# Designing a minibinder for an Lrp/AsnC family regulator

The target is an Lrp/AsnC family transcriptional regulator from an unclassified Knoellia.

Target sequence: MAPDLRSDKTDDLILGSLSADGRRSFASIGLEVGLSTAAVKRRVDRLRRAGVITGFTVLIDQKRLGRPIEALVELHTDGVLGVDRLRRALGPIAEIVEAVTVTGDADTIVRLVAADTDRLEAAVQALRAIPSVRKTETNIVLSHLVTRSATAF

Starting binder: SARIERVRARLERQVARAIAEAGFTDDEVLPFIHFQVVGGRVRSVKVNLLFNENTPESEAARARGSQLAADAFAELQR

Folding the sequences together gives this model.
Amino acid sequence: MAPDLRSDKTDDLILGSLSADGRRSFASIGLEVGLSTAAVKRRVDRLRRAGVITGFTVLIDQKRLGRPIEALVELHTDGVLGVDRLRRALGPIAEIVEAVTVTGDADTIVRLVAADTDRLEAAVQALRAIPSVRKTETNIVLSHLVTRSATAF
Amino acid sequence: SARIERVRARLERQVARAIAEAGFTDDEVLPFIHFQVVGGRVRSVKVNLLFNENTPESEAARARGSQLAADAFAELQR
């Protein structure tokens, strides 16, 4: 059984530093977290080998890219459609930045970004056109109260 | 696919050689090599290098790694 990474506070601090700036040197991270350069490197290497760190990407401000409207759309789908068919149906919808299957009343939650309400409406209508989708519920995101560094999807 | 895995293995060797030729030891750098595959097609190839210190030499090595990634990507598009 793999170690419980939740209990390792030092690894979490290192991951946070790299999530904020993936170009940081091991020495600079070491100054921040109180470790030698070699100790930081050993921990990052272990996280790489374990598959915890898979790559690096940019953080994107969607408003400045011209897509200021963010929405969460709940999908209620019939239970016979497989995840692969849903994945294929969702793929062409450019406004989707994330889609996950969930427990609870809805079956899928989709996060959209759109340039305006016409584009949002078109994206929601594309979701409704998926044969397995029986109902949608759209919630416009008003404020982000807590945001922590996460990988881009 | 077997082709993607062959290119990945070669890229790994090319990056290791470029690092050594730039004068870095295994103690000074960690390479991250990522192939993004969607629907059986390679969408991107990325090489990122993390160093003990950021220097003009590490920036040059980073640029060489990026070129090797671009070459691998181009090969997989043919």
């Amino acid at each position: 059984m793999a170690p419980d990474l939740r209990s390792d506070k030092t690894d979490d601090l290192i991951l946070g530093s790299l999530s904020a700036d993936g170009r940081r040197s091991f020495a600079s991270i070491g100054l921040e977290v109180g470790l030698s350069t070699a100790a930081v490197k050993r921990r990052v290497d272990r996280l790489r080998r374990a598959g915890v760190i898979t790559g690096f990407t940019v953080l994107i401000d969607q408003k400045r890219l011209g897509r200021p409207i963010e929405a969460l759309v709940e999908l209620h789908t019939d239970g016979v459609l497989g995840v692969d068919r849903l994945r294929r149906a969702l793929g062409p919808i450019a406004e989707i930045v994330e889609a996950v299957t969930v427990t609870g009343d809805a079956d899928t939650i989709v996060r959209l970004v759109a340039a305006d309400t016409d584009r949002l409406e078109a994206a929601v209508q594309a979701l409704r056109a998926i044969p397995s989708v029986r109902k949608t519920e759209t919630n416009i995101v008003l404020s982000h109260l807590v945001t922590r560094s996460a990988t881009a999807f | 696919s077997a082709r993607i895995e062959r290119v990945r293995a070669r890229l790994e060797r090319q990056v290791a050689r470029a690092i050594a030729e730039a004068g870095f030891t295994d103690d000074e750098v960690l390479p991250f090599i990522h192939f993004q595959v969607v629907g059986g097609r390679v969408r991107s190839v990325k090489v990122n290098l993390l160093f003990n210190e950021n220097t003009p030499e590490s920036e040059a090595a980073r640029a060489r790694g990026s070129q090797l990634a671009a070459d691998a990507f181009a090969e997989l598009q043919r």

All structures and changes in binding described here are computed predictions, not laboratory measurements.

## The strands and their neighbouring residues

What happens if the binder takes L30N in its first strand and N52R in the loop after its second? The design ranks far lower than the start, with no reliable placement on the target. Leu30 originally rests against the target's Phe26, Lys41, Val44 and Asp45, and a polar amide probably suits their hydrocarbon portions poorly. Arg52 may also be responsible, since it replaces a compact residue that lies against the target's Thr37 and shares a backbone hydrogen bond with its Ala27.

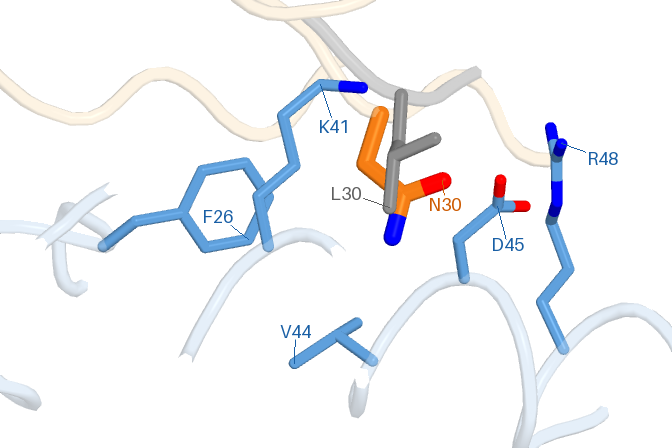
L30N overlaid on the earlier pose, with the old side chain gray, the new one orange, and the target's Phe26, Lys41, Val44, Asp45 and Arg48 blue. The close-ups each come from a single predicted structure, whose polar contacts are dashed; some don't hold up in repeat predictions, and the text doesn't count them.

How about F32M and N48I in the strands, with N54D in a loop? This design also ranks far lower, and its position is uncertain. Phe32 normally sits among the target's Val44, Arg48, Ile53 and Phe56, and the binder's Asn48 meets that same Phe56. Asn54 hydrogen-bonds to the backbone of the target's Arg23. Losing a flat ring or either amide could matter, but the effects cannot be separated.

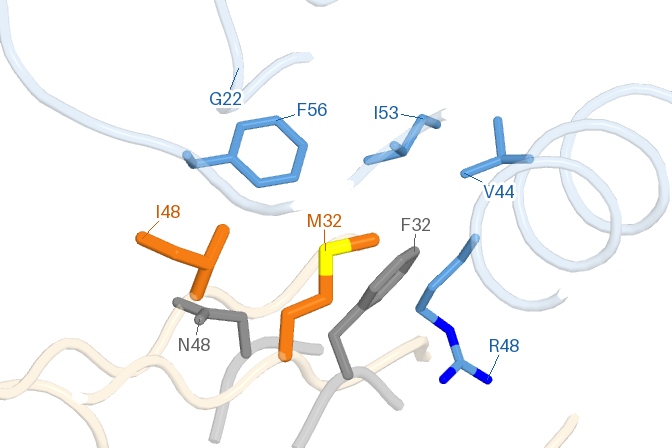
F32M and N48I beside the target's Gly22, Val44, Arg48, Ile53 and Phe56.

What follows from D26G in a loop, P31Q in the first strand and R62K in the second helix? Again the design ranks far lower, without a dependable pose. The binder's Asp26 and Pro31 use their backbones to hydrogen-bond with the target's Lys41 and Arg48, respectively. Adding glycine and removing proline may loosen that stretch. Lysine at 62, meanwhile, keeps a positive charge at a position that starts out close to the target's positive Arg23.

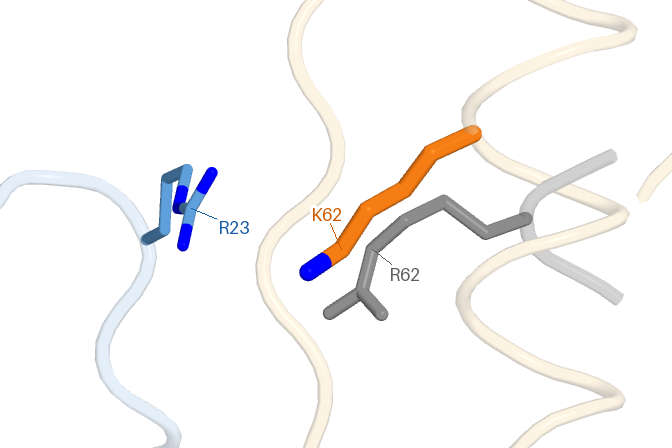
R62K beside the target's Arg23.

Suppose the first strand takes L30I and the second helix R62W: which way does the design move? It ranks higher and becomes the running best. Ile30 keeps leucine's partners and also reaches the target's Arg48, and its branched shape is generally at home in a strand. Trp62 lies against the target's Arg23, replacing a meeting of like charges with an aromatic surface suited to arginine. Either substitution could supply the gain.

Elsewhere, the binder's Asn48 gains a hydrogen bond to the backbone of the target's Gly22, and Leu50 trades the target's Phe56 for its Leu18. The binder's Pro31 loses its backbone bond.

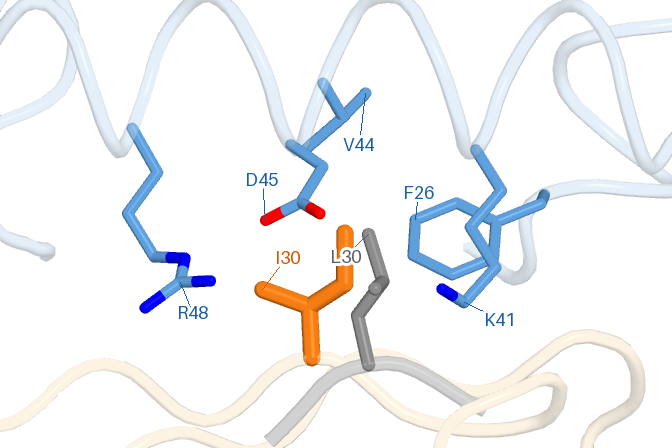
L30I among the target's Phe26, Lys41, Val44, Asp45 and Arg48.

What does H34Y, further along the first strand, do alone? The design ranks about the same, so histidine stays. His34 only grazes the target's Thr54, whereas tyrosine lies along its Thr54, Gly55 and Phe56 and hydrogen-bonds to the backbone of its Ile53. Added contact need not improve predicted binding.

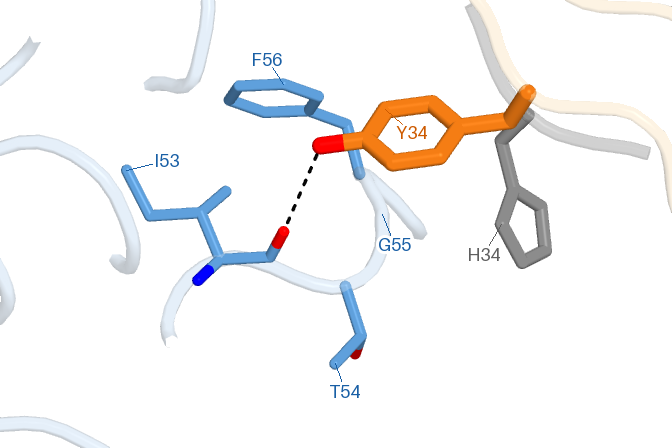
H34Y beside the target's Ile53, Thr54, Gly55 and Phe56.

Where do L50M in the second strand and E59Q in the second helix leave the design? It ranks far lower than the running best and cannot be placed with confidence. Leu50 nestles against the target's Leu18, Arg23 and Phe26, while Glu59 forms a salt bridge with that arginine. Methionine is more flexible than leucine and glutamine lacks the charge, so these mild-looking substitutions may cost fit, attraction or both.

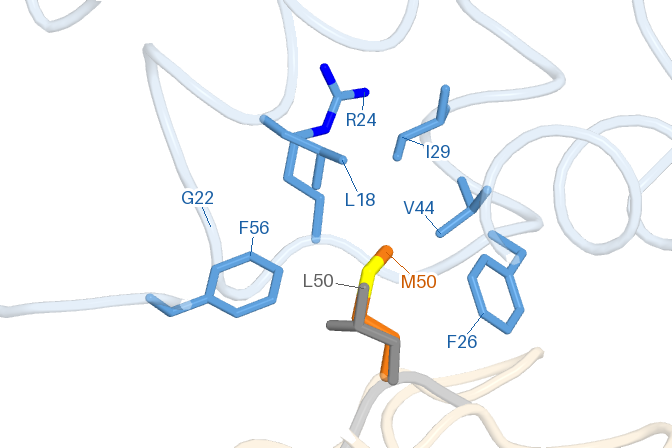
L50M among target residues including Leu18, Phe26, Val44 and Phe56.

And if the strands take I30V and N48L while the second helix takes E59L? The result ranks far lower, with no trustworthy arrangement of the complex. Valine shortens the side chain that spans the target's surface from Phe26 to Arg48. The leucines can supply neither Asn48's side-chain hydrogen bond to the target's Gly22 nor Glu59's salt bridge to its Arg23. Any of these losses might contribute.

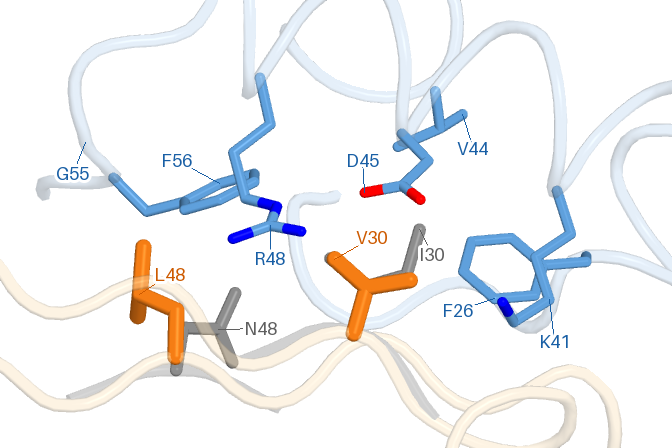
I30V and N48L overlaid on the earlier pose, near target residues including Phe26, Val44, Arg48 and Phe56.

What if H34T and V42A in the strands accompany W62R, which restores the original helix residue? The design ranks about level, and the running best is kept. Thr34 only brushes the target, and position 42 makes no lasting contact in either form. Arg62 rests against the target's Arg23 despite their shared charge, while the binder's Asn48 loses its bond to the target's Gly22. Neither that bond nor tryptophan seems indispensable, although the accompanying substitutions could mask a cost.

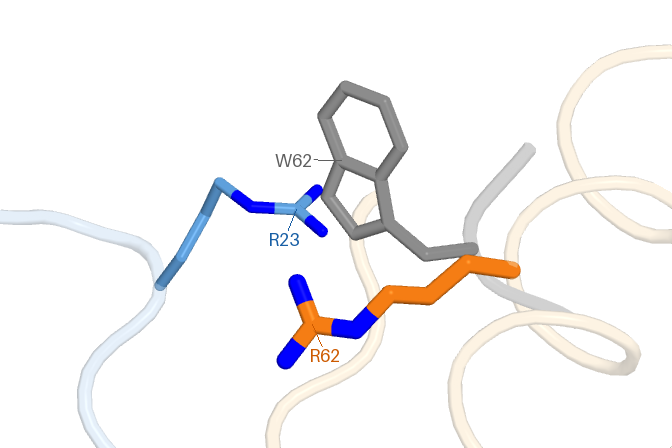
W62R beside the target's Arg23.

How does the first strand respond to F32A alone? The design ranks far lower and has no convincing pose. Alanine's methyl group cannot span the space that the ring occupies among the target's Val44, Arg48, Ile53 and Phe56. Here the loss belongs to a single substitution, which suggests that Phe32 is a hydrophobic anchor.

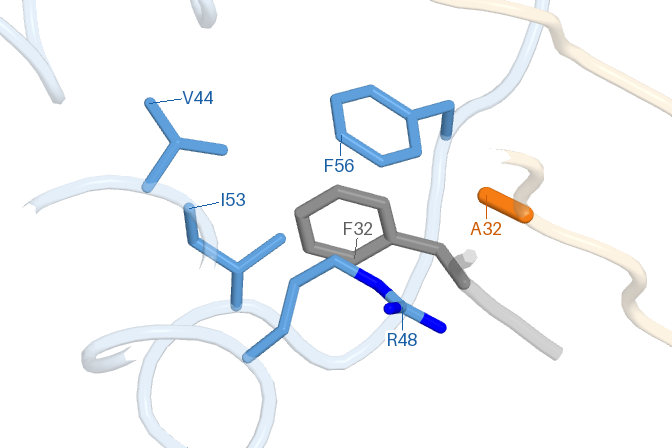
F32A among the target's Val44, Arg48, Ile53 and Phe56.

What comes of I30M in the first strand with the loop substitution N52W? This pairing ranks lower. Met30 touches the same target residues as isoleucine. Trp52 keeps the backbone bond to the target's Ala27 and the contact with its Thr37, and extends to its Ala38 and Lys41. Other contacts appear too, including one between the binder's Val38 and the target's Gly91, so the contacts do not explain the decline.

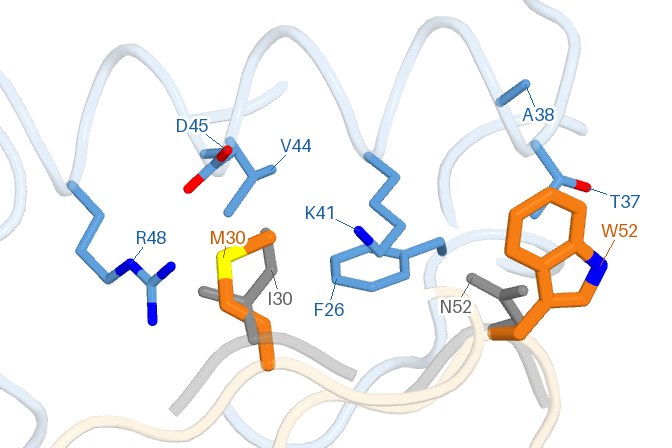
I30M and N52W near target residues including Phe26, Thr37, Ala38, Lys41 and Arg48.

## The margins of the interface

What is the effect of Q36E in the first strand? The design ranks higher and takes over as the running best. Neither glutamine nor glutamate touches the target consistently, so no direct contact accounts for the gain. One possibility is longer-range attraction, since the target's site includes the positively charged Arg23, Arg24, Lys41 and Arg48.

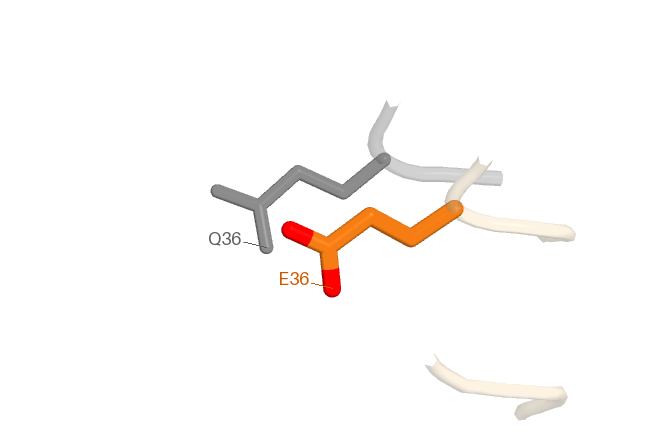
Q36E, with no target residue near enough to be drawn.

How does A22G in the first helix combine with R43E and K46T in the second strand? The combination ranks higher, and all three substitutions are carried forward. Positions 22 and 43 have no persistent target contact before or after. Lys46 gives up a hydrogen bond to the target's Thr57, and threonine merely skims its Phe56. Making the binder more negative may again suit the basic site, and threonine generally favors strands, but no single substitution can take the credit.

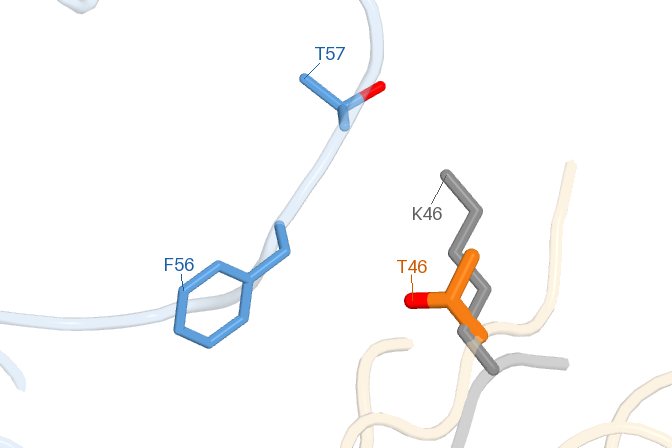
K46T beside the target's Phe56 and Thr57.

## The loops and adjoining strands

What should we expect from F32Q and F51Y in the strands, plus N52S in a loop? The design ranks far lower, and its placement is unresolved. Phe51 and Asn52 bond to the target's Phe26 and Ala27 through backbone atoms, which their replacements still possess. Glutamine at 32, however, removes the ring from a largely nonpolar patch. Given F32A, that is a plausible cause, though the other substitutions may add to it.

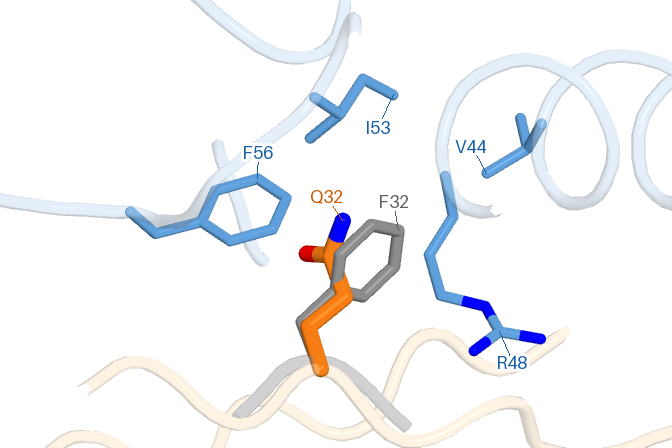
F32Q overlaid on the earlier pose, with the target's Val44, Arg48, Ile53 and Phe56.

Where does a design with D26N in a loop and N48R in the second strand land? It ranks far lower. Yet Asn26 retains the backbone bond to the target's Lys41, and the binder's new Arg48 still bonds to the target's Gly22 and touches its Phe56. Nearby, Leu50 exchanges the target's Arg23 for Phe56. Both substitutions make the binder more positive beside a basic surface, which may matter more than the preserved contacts.

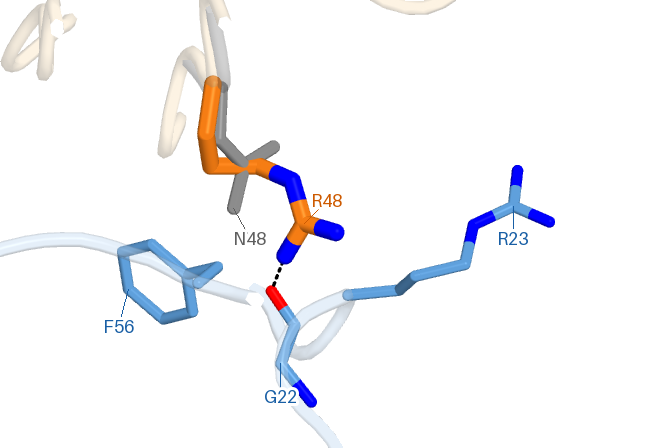
N48R beside the target's Gly22, Arg23 and Phe56.

What about the loop substitutions E28D and E53F? Together they rank far lower than the running best. Position 28 remains marginal, while Phe53 settles against the target's Ala27, which glutamate only brushes. The binder's His34 loses a hydrogen bond that it now makes to the backbone of the target's Thr54, and Leu50 again swaps the target's Arg23 for Phe56. These shifts, or the lost negative charge, may outweigh the new contact.

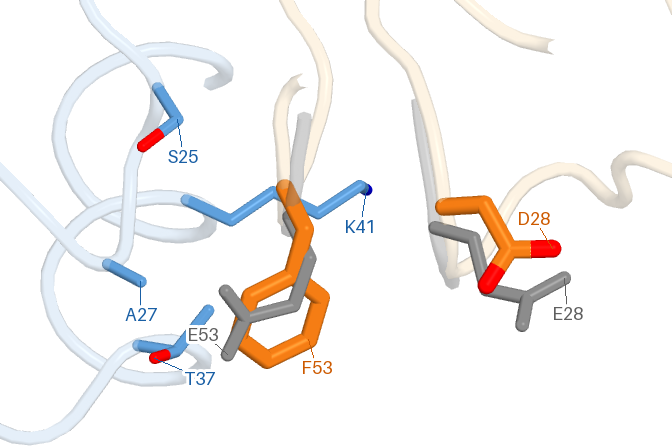
E53F and E28D with the target's Ser25, Ala27, Thr37 and Lys41.

How does the design fare with D27W, in the loop before the first strand? Its rank is essentially unchanged, and aspartate stays. Both side chains make only glancing contact with the target's Lys41. This position seems tolerant of bulk, and evidently not every negative charge matters equally.

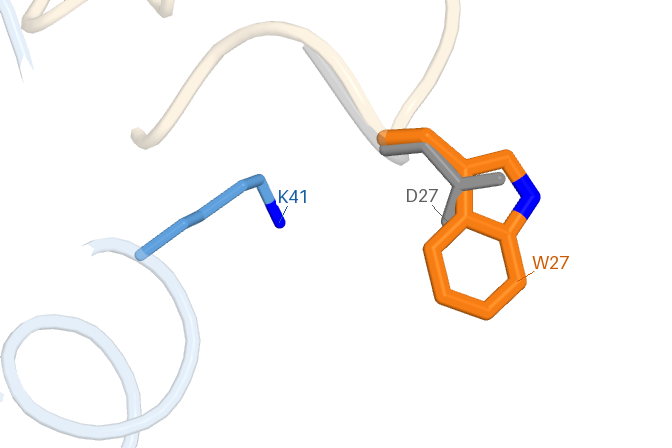
D27W beside the target's Lys41.

What happens with I30L in the first strand, N54D in a loop and S66D in the second helix? The design ranks far lower. Leu30 no longer reaches the target's Arg48, although Pro31 regains its bond there. Asp54 loses the hydrogen bond to the backbone of the target's Arg23 and close contact with its Ser25, perhaps because aspartate lacks asparagine's donor group. Position 66 stays without a regular partner, and Leu50 again leaves the target's Arg23 for Phe56. Whichever change dominates, extra negative charge does not make up for it.

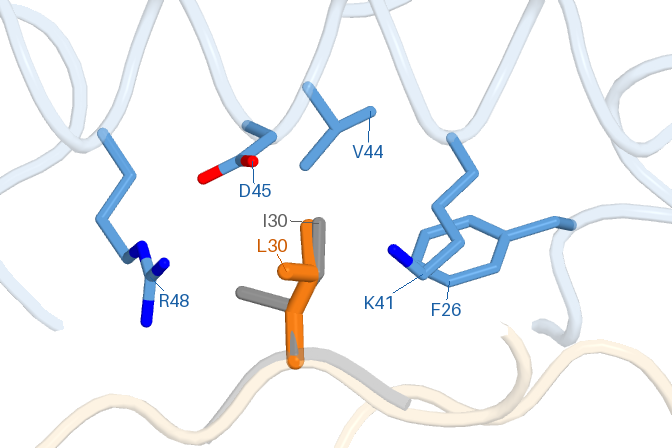
I30L among the target's Phe26, Lys41, Val44, Asp45 and Arg48.

And how do V29T in the first strand and L50A in the second turn out? They rank far lower, leaving the binder's position in doubt. Val29 has only a slight contact with the target's Lys41, whereas Leu50 fits against its Leu18, Arg23 and Phe26. Trimming that leucine is the likelier cause, though V29T is not tested separately.

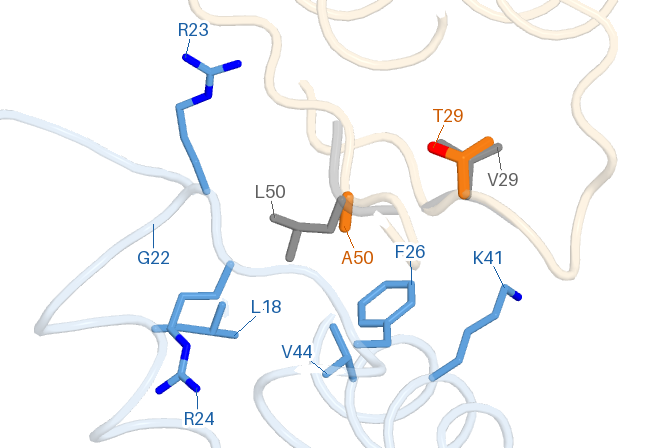
L50A and V29T overlaid on the earlier pose, near target residues including Leu18, Arg23, Phe26 and Lys41.

## The whole interface

The best design overall carries A22G, L30I, Q36E, R43E, K46T and R62W. It ranks far higher than the start, and its interface is predicted with confidence.

Final binder: SARIERVRARLERQVARAIAEGGFTDDEVIPFIHFEVVGGRVESVTVNLLFNENTPESEAAWARGSQLAADAFAELQR

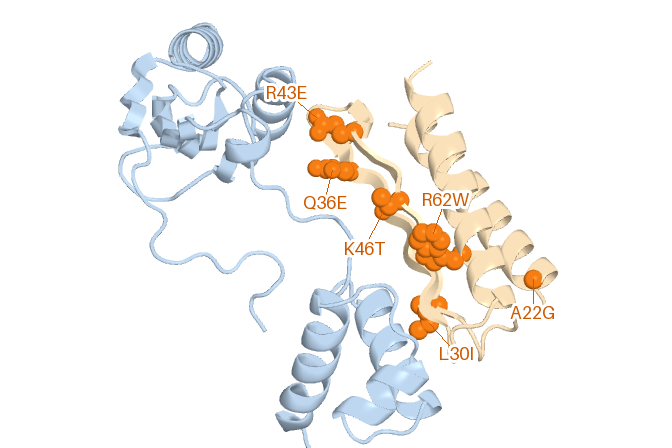
The final complex, with the target pale blue, the binder pale orange and side chains that differ from the start as orange spheres.

What, then, does this target want from a binder? The predictions favor hydrophobic side chains on the strands: Ile30 reaching from the target's Phe26 to its Arg48, Phe32 against its Val44, Ile53 and Phe56, and Leu50 against its Leu18, Arg23 and Phe26. The evidence is cleanest for Phe32.

Around these, the favored design makes backbone hydrogen bonds from Asp26, Phe51 and Asn52, while the polar side chains of His34, Asn48 and Asn54 bond to the target's backbone. Trp62 offers a ring to the target's Arg23, although positions 34 and 62 both appear to allow alternatives.

The predictions also favor glutamate at 36 and, less certainly, a more negative second strand. They argue against shrinking the hydrophobic anchors or making them polar. Combined substitutions further caution against adding positive charge at binder positions 48 and 52, replacing Asn54 with aspartate, or removing the glutamates at 53 and 59. Bulk added at 34, 52 or 53 makes more contact, but none of those designs improves predicted binding.